Designing a minibinder against a SiaC family protein, swap by swap

The target is a SiaC family regulatory phosphoprotein domain-containing protein from Flavobacteriales, and the binder is a 70-residue minibinder.

Target sequence: MELNNLQIEEGKNTPKVDWNLANELLVVSGKSFPENTKKFYNPLTDWLEKNQIKGKKTFEFYFYYLSSSSIIAVYQILKRLELAEENGAEIVVIWKFDQGDDDIKRIGLDYEKITSLTINHLCVGNN
Starting binder sequence: QEDEEEERREFEEIKELLRFLLRRHREGGPSRRYERLISEMIDILSERFPDPENREEILELFREFDRVSQ

Co-folded model of the target and the binder:
């Protein structure tokens, strides 16, 4: 089953969302502070539900800012990924954060503790 | 209907996250960063789910937050 394209360009206060079919990798990266967070993330949640994720898929999150509402939205995305695992998918999450960004690092550790997902924590570079 | 079931699922998921953060805050000692985050999330929950049936559950979260923050 081939997954539909999902591509949202990075905005001033909204992250890039990019599904890479060749690598079976979804990337969400940048600043997440949307005016309407649920509305911004709905296309991603709908994409996950519509496509019934199967097989091995990798989801990479690389934020340098996350609003409180975005933390909620990302958690709900992770809950959909948990459901995909329960239905047989192999989900790998990469939680990427800049060196020294303790807030983003902590959020990823909290997500790992509250979910059943395999979360690989990746510290980026010499900042 | 489906919309009501989805809304209830979303409400329960956000509650689950909040209860986890409240537990972490209690166990980790005073943290203004966690207090602000939890407070903002409770406000978001109240704004997004204004139905009276959710109000008592949200009030319980506020009361728990007050106890932990003392």
């Amino acid at each position: 089953m081939e997954l539909n394209n999902l591509q949202i360009e990075e905005g001033k206060n909204t992250p890039k969302v990019d599904w890479n079919l060749a690598n079976e990798l979804l990337v969400v990266s940048g600043k997440s502070f949307p005016e309407n967070t649920k509305k911004f993330y709905n296309p991603l949640t709908d994409w996950l539900e519509k496509n019934q994720i199967k097989g091995k898929k990798t989801f990479e999150f690389y934020f340098y800012y996350l609003s409180s509402s975005s933390i909620i939205a990302v958690y709900q995305i992770l809950k959909r990924l948990e459901l995909a695992e329960e239905n047989g998918a192999e989900i790998v999450v990469i939680w990427k954060f800049d060196q020294g960004d303790d807030d983003i690092k902590r959020i990823g550790l909290d997500y790992e503790k509250i979910t059943s997902l395999t979360i690989n924590h990746l510290c980026v570079g010499n900042n | 209907q489906e919309d009501e079931e989805e809304e209830r699922r979303e409400f329960e998921e956000i509650k689950e996250l909040l209860r986890f953060l409240l537990r972490r805050h209690r166990e980790g000692g005073p943290s203004r960063r966690y207090e602000r985050l939890i407070s903002e999330m409770i406000d978001i929950l109240s704004e997004r789910f204004p139905d009276p049936e959710n109000r008592e559950e949200i009030l319980e979260l506020f009361r728990e937050f007050d106890r932990v923050s003392q």

The modelled site is mostly helical. Target residues I71, I72, Y75, I107 and I114 offer greasy or aromatic surface. Around them lie basic residues (K38, K79, R80, R106, K113), two acids (D103, D110) and the small polar S68 and S69. The binder covers this with its first two helices and the loop between them. Every structure and every outcome here is computed; nothing was measured in a lab. Each step tries one or more swaps on the template, the best design so far.

Problem: Helix 1 of the binder carries R9 and I14. What happens with R9Q and I14F together?

Solution: The modelled interaction gets much weaker, so the template stays. R9 had paired with target E49 while sitting near the like-charged R80, and I14 had packed against I72. The new model is too uncertain to assign contacts. Phenylalanine's extra bulk may fit poorly, but the pair can't be separated.

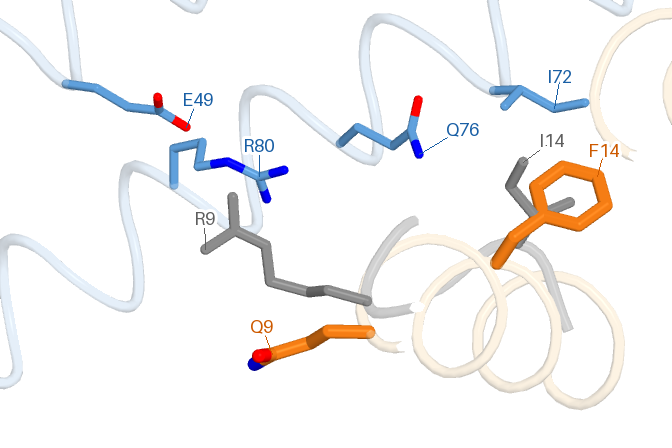
R9Q and I14F laid onto the template's pose, old side chains gray, new ones orange, and target residues E49, I72, Q76 and R80 blue. These views use one predicted model apiece and draw its polar contacts as dashes; the text follows the consensus of the predictions, so the two can differ.

Problem: E16 sits further along helix 1. Does it matter if its charge goes, as in E16N?

Solution: Hardly at all: the prediction is about level, and the template is kept. E16 had a hydrogen bond to target Y75 and a salt bridge with K79. N16 only grazes Y75 and I114. Those polar ties probably add little to the predicted binding here.

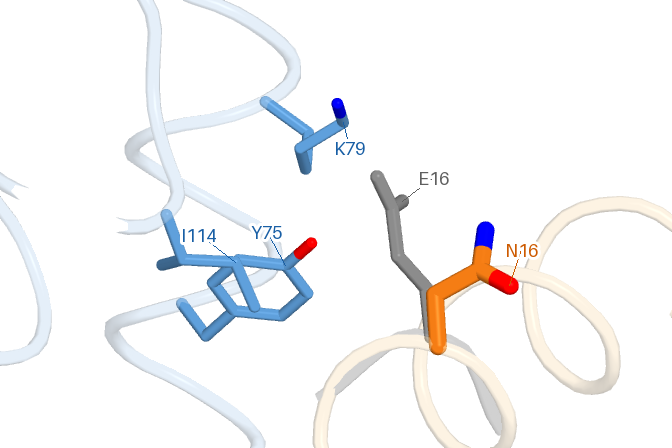
The swap E16N, with target residues Y75, K79 and I114.

Problem: L18 is in helix 1 and G29 in the loop after it. Can L18V and G29P change anything?

Solution: Yes, the pair scores above the template and replaces it. Neither position has a steady target contact before or after, so the interface doesn't explain the gain. Proline is stiffer than glycine and may steady the loop, but that is a guess, and the two swaps came together.

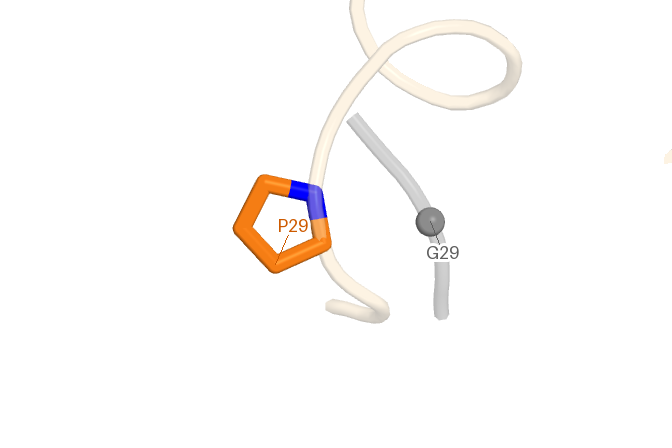
The swap G29P, with no target residue close enough to be drawn.

Problem: L17 faces the target from the middle of helix 1. Would a much larger aromatic, L17W, do better?

Solution: It scores far below the template, which stands. L17 packed on target I72 and Y75. W17 touches more, namely I71, Y75, D110, Y111 and I114, yet it leaves I72, and binder L37 loses its packing on I71. The bulky side chain probably crowds its neighbours, so more contacts don't mean a better fit.

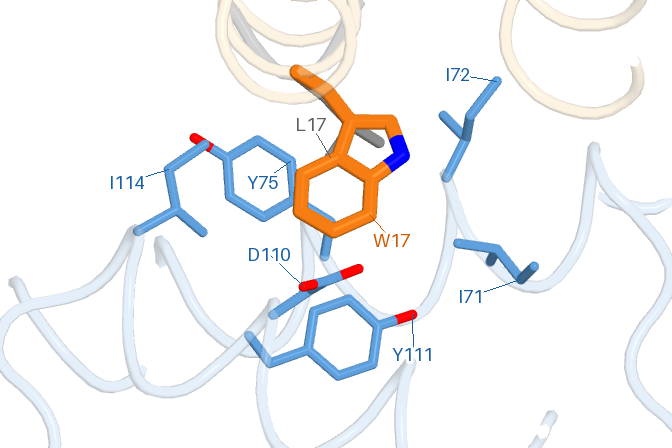
The swap L17W, with target residues I71, I72, Y75, D110, Y111 and I114.

Problem: What if the acid at position 10 is shortened and an aromatic is added near the end of helix 1, with E10D and H25F?

Solution: The result is about even, and the template doesn't change. E10's salt bridge with target K38 gives way to a hydrogen bond from D10 to Q76, while F25 merely brushes R106. Aspartate's shorter reach may explain the lost salt bridge. Small shifts elsewhere go both ways.

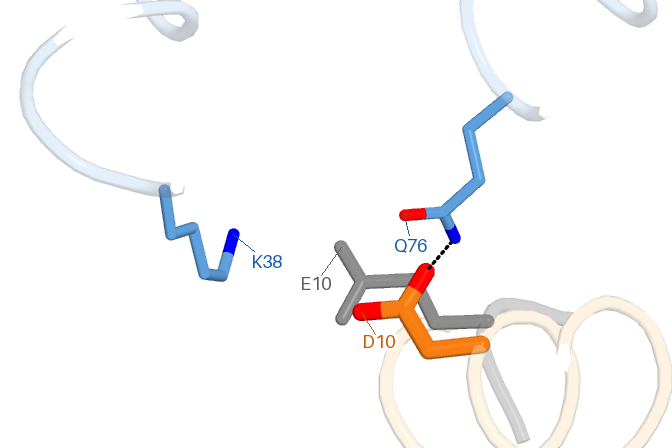
The swap E10D, with target residues K38 and Q76.

Problem: Four swaps arrive at once: R9A and L17F in helix 1, R48D at the end of helix 2, and S69A near the binder's far end. Do they help as a set?

Solution: They do: the modelled interaction gets stronger, and the set becomes the template. F17 trades L17's packing on target I72 for I71 and Y111, and keeps Y75. A9 gives up the pairing with E49 and also the nearness to R80. D48 and A69 have no steady contact. E16 loses its ties to Y75 and K79, while E10 gains a hydrogen bond to Q76. An aromatic ring suits the surface around Y75 and Y111, but the credit belongs to the set.

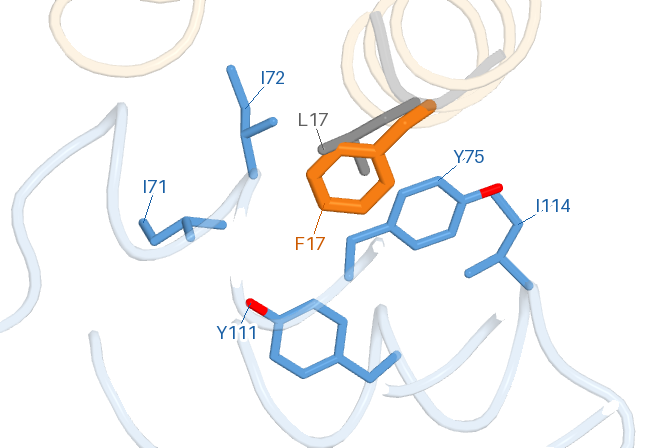
The swap L17F, with target residues I71, I72, Y75, Y111 and I114.

Problem: E13 and L21 both lie on helix 1. Can the binder do without the acid and the greasy side chain, as in E13A with L21N?

Solution: The modelled interaction gets far weaker, and the pair is dropped. E13 had bonded to target Q76, packed on K79 and formed a salt bridge with R80; A13 only grazes Y75. L21's packing on D110 fades to a light touch. Losing the negative charge beside two basic residues is a likely cause, though L21N may share the blame.

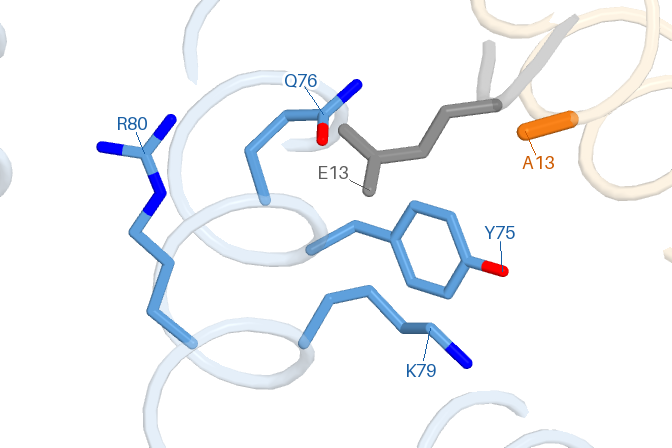
The swap E13A, with target residues Y75, Q76, K79 and R80.

Problem: L37 faces the target from helix 2. Is there room for a larger, partly polar ring, L37Y?

Solution: There is room but no benefit: the outcome is much the same, and the template holds. Y37 still packs on target S68 and I71 and adds I107, but the backbone hydrogen bond from position 37 to S68 is gone. The gain and the loss may cancel.

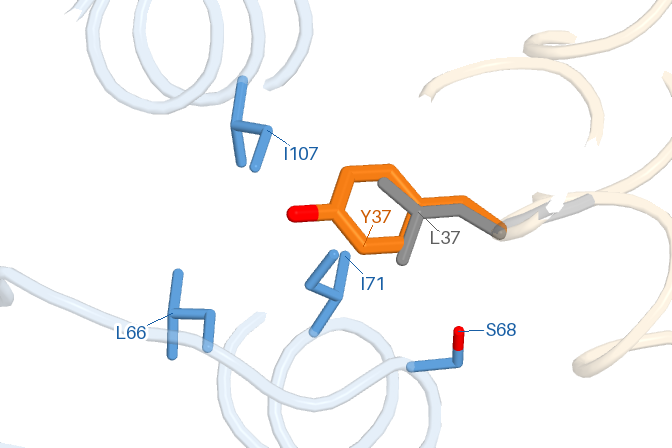
The swap L37Y, with target residues L66, S68, I71 and I107.

Problem: G28 sits in the loop between the binder's first two helices. What does a negative charge do there, with G28D?

Solution: It scores above the template and becomes the new one. G28 only skimmed target R106. D28 forms a salt bridge with it, and its backbone adds a hydrogen bond to the same residue. Nearby, S31 gains a hydrogen bond to D103, and F17 now reaches I114. As the swap came alone, the gain is its own, and opposite charges meeting at R106 are the likely reason.

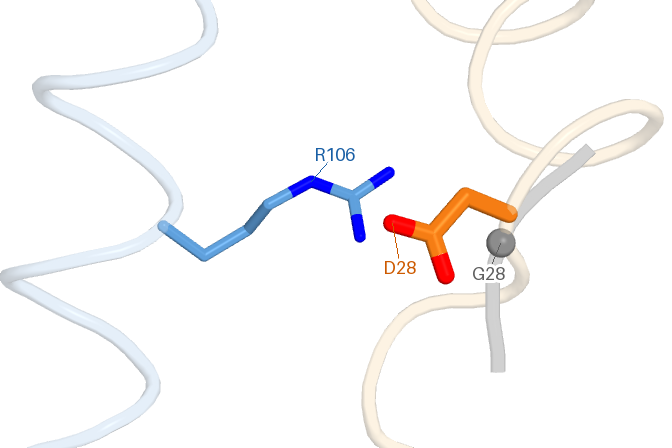
The swap G28D, with target residue R106.

Problem: Can the ring at 17 shrink to a small branched side chain while the loop's serine changes too, in F17V with S31N?

Solution: This scores far below the template, which remains. F17 had packed on target I71, Y75, Y111 and I114, and S31 had bonded to D103. The new model is too unsure to show what replaces them. Valine may be too small to fill F17's place, but S31N clouds the verdict.

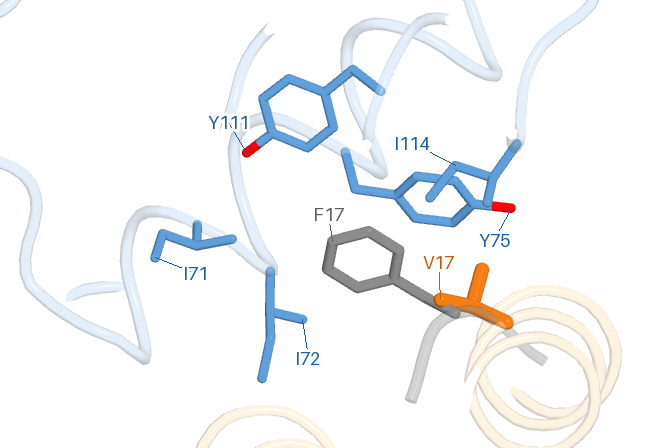
The swap F17V, with target residues I71, I72, Y75, Y111 and I114.

Problem: Is a shorter acid enough at 13 if position 21 gets a larger greasy group? The swaps are E13D and L21F.

Solution: No, the modelled interaction is much weaker, and neither swap is kept. D13 still bonds to the target, but to Y75, and E13's contacts with Q76, K79 and R80 all go. F21 keeps D110 and adds I71 and I107. The shorter acid probably can't hold the basic pair, although F21's bulk could also be at fault.

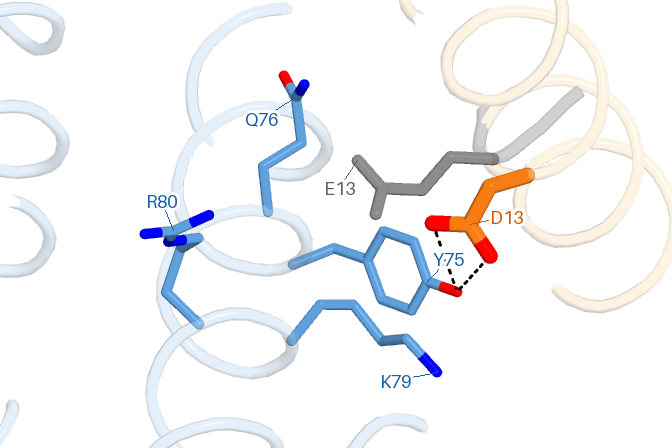
The swap E13D, with target residues Y75, Q76, K79 and R80.

Problem: What if position 17 goes back to leucine, alongside V68L in helix 3? The swaps are F17L and V68L.

Solution: The two designs come out nearly level, so the template stays put. L17 packs on target I72 and Y75, giving up I71, Y111 and I114. E16 regains its ties to Y75 and K79, while I14 and M41 each lose a contact. Position 68 has no steady target contact either way. Leucine is smaller but still greasy, which may be enough.

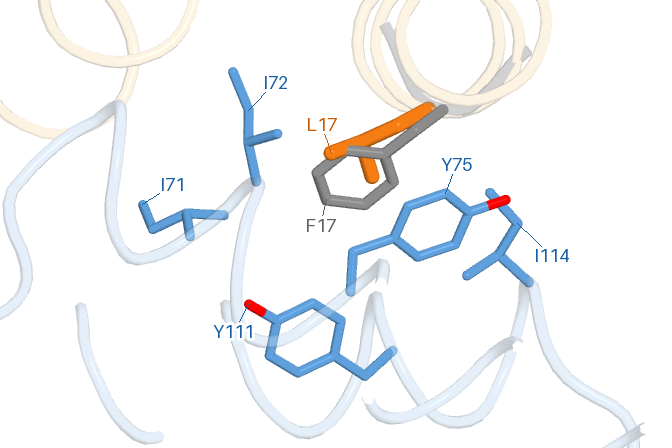
The swap F17L beside V68L, with target residues I71, I72, Y75, Y111 and I114.

Problem: Four interface positions change together: I14A in helix 1, and Y34R, L37F and I44V in helix 2. Does the surface tolerate it?

Solution: Not well: the set scores below the template and is set aside. A14 keeps target I72 but loses Q76, F37 keeps I71 but loses S68, and V44 loses I72. R34 forms a salt bridge with D110, yet it now lies beside the like-charged R106. Lost greasy contact and that clash of charges are both plausible causes.

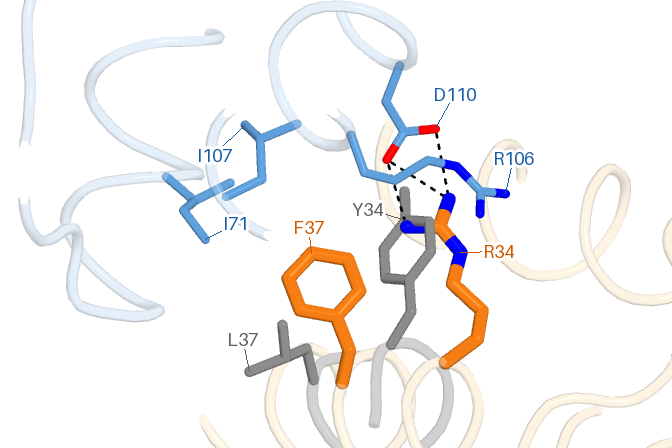
Y34R and L37F, with the earlier binder laid onto the new pose and target residues I71, R106, I107 and D110.

Problem: Leucine returns at 17 with a different partner, D3S, near the start of helix 1. Do F17L and D3S shift the prediction?

Solution: Barely, if at all, and the template is unchanged. L17 again packs on target I72 and Y75 only, and I14 and M41 again lose a contact each. Position 3 has no steady target contact in either version. The reading is as before: a mid-sized greasy side chain seems to serve at 17.

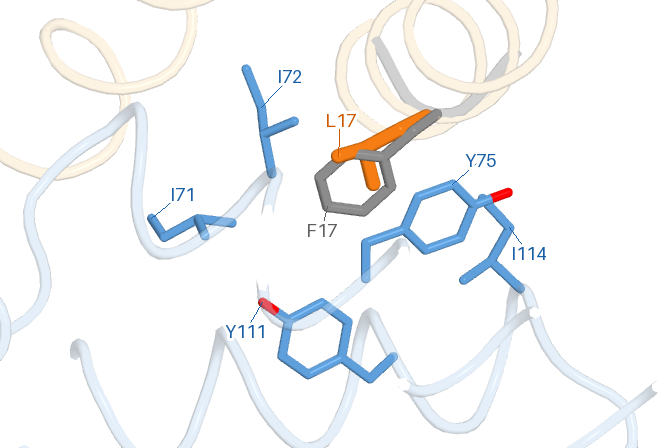
The swap F17L beside D3S, with target residues I71, I72, Y75, Y111 and I114.

Problem: Next come I14L in helix 1, P30A in the loop, and R33M and E40D in helix 2. Do these mostly modest changes add up?

Solution: They add up to a far weaker modelled interaction, and the template is kept. L14 leaves target I72 for Y75. M33 packs on D103, R106 and I107, which R33 did not, and D40 still bonds to S68. But E13 loses its hydrogen bond to Q76, L21 its packing on D110 and R24 its packing on K113. The contacts can't say which swap is to blame.

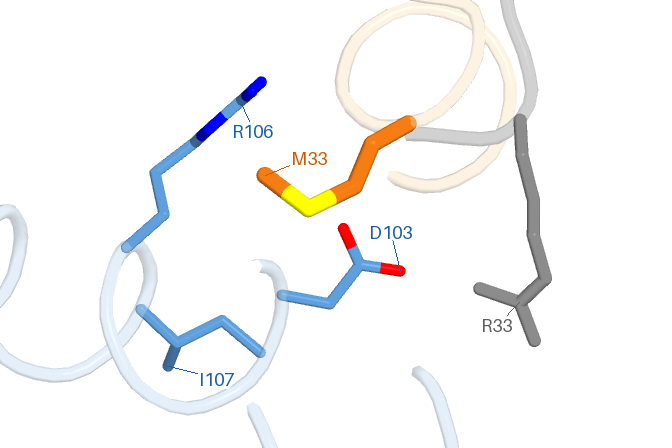
The swap R33M, with the earlier binder laid onto the new pose and target residues D103, R106 and I107.

Problem: What happens when E16L, F20L and R24K in helix 1 join Y34F in helix 2?

Solution: The set falls far below the template and is rejected. F20 had packed on target D110, K113 and I114, R24 had paired with D110, and Y34 had bonded to D110 and packed on R106 and I107. The new model is too uncertain to read contacts from. Y34F removes a polar group that met D110, which may hurt, but four swaps can't be untangled.

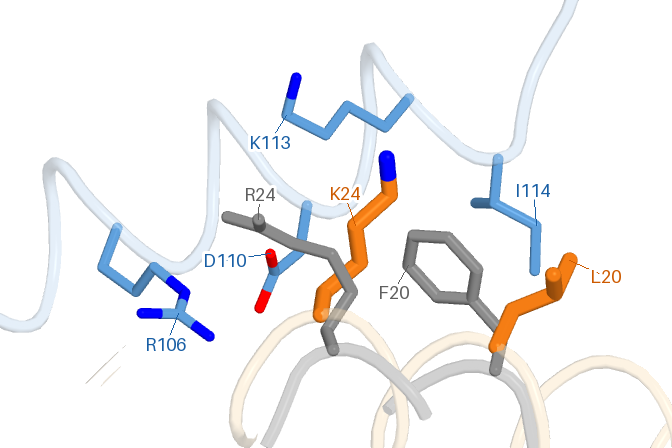
F20L and R24K laid onto the template's pose, with target residues R106, D110, K113 and I114.

Problem: Would a hydroxyl on the ring at 17 help? The swap is F17Y, alone.

Solution: It makes no real difference, and the template stands. Y17 packs on the same four target residues as F17: I71, Y75, Y111 and I114. Only M41's packing on S68 is lost. The added polar group finds no new partner in the model, which fits the flat result.

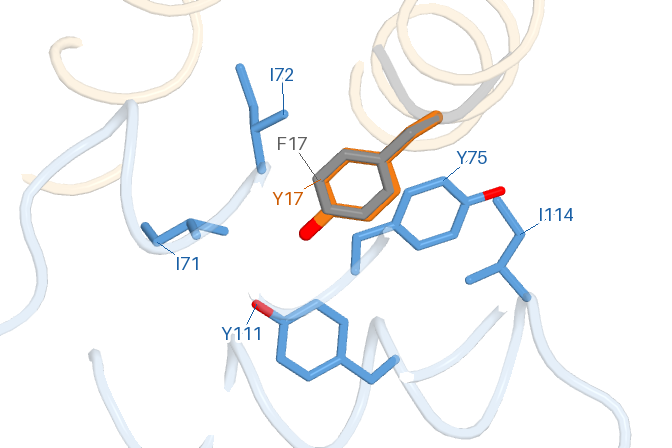
The swap F17Y, with target residues I71, I72, Y75, Y111 and I114.

The best design overall is therefore the template set by G28D, which also carries L18V, G29P, R9A, L17F, R48D and S69A. It is predicted to bind far better than the start.

Final binder sequence: QEDEEEERAEFEEIKEFVRFLLRRHREDPPSRRYERLISEMIDILSEDFPDPENREEILELFREFDRVAQ

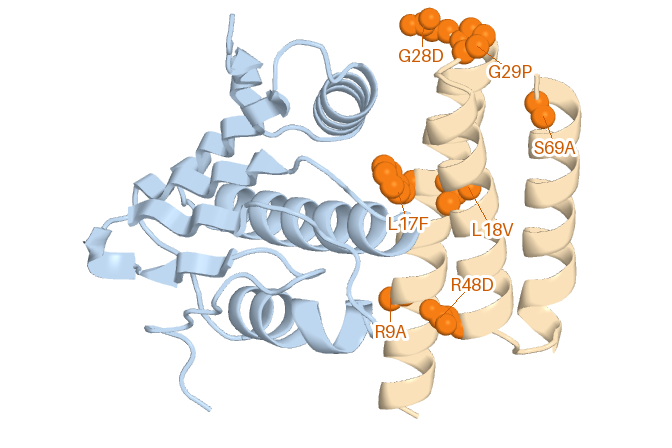
The whole final complex, target pale blue and binder pale orange, with the side chains that differ from the start as orange spheres.

What does this target want from a binder? The predictions favor a greasy stripe flanked by well-placed charges. On helix 1, position 17 accepts phenylalanine, tyrosine or leucine against I71, I72 and Y75, but tryptophan looks too big, and valine failed in a pair. I14 and F20 are best left alone, since every set that changed them fell, though none tested them singly. On helix 2, L37, M41 and I44 supply greasy contact around S68, I71 and I72, and tyrosine is also tolerated at 37.

For charge, the clearest lesson is an acid at 28 facing R106. A glutamate at 13, near K79 and R80, also looks valuable: both alanine and aspartate there came with large losses, each time with a change at L21. E16 matters less, as asparagine did no harm. Keeping R24 and Y34 near D110 is the cautious choice, and an arginine at 34 risks crowding R106 with like charge. Avoid oversized side chains in the greasy stripe, and don't count contacts as proof of a better fit.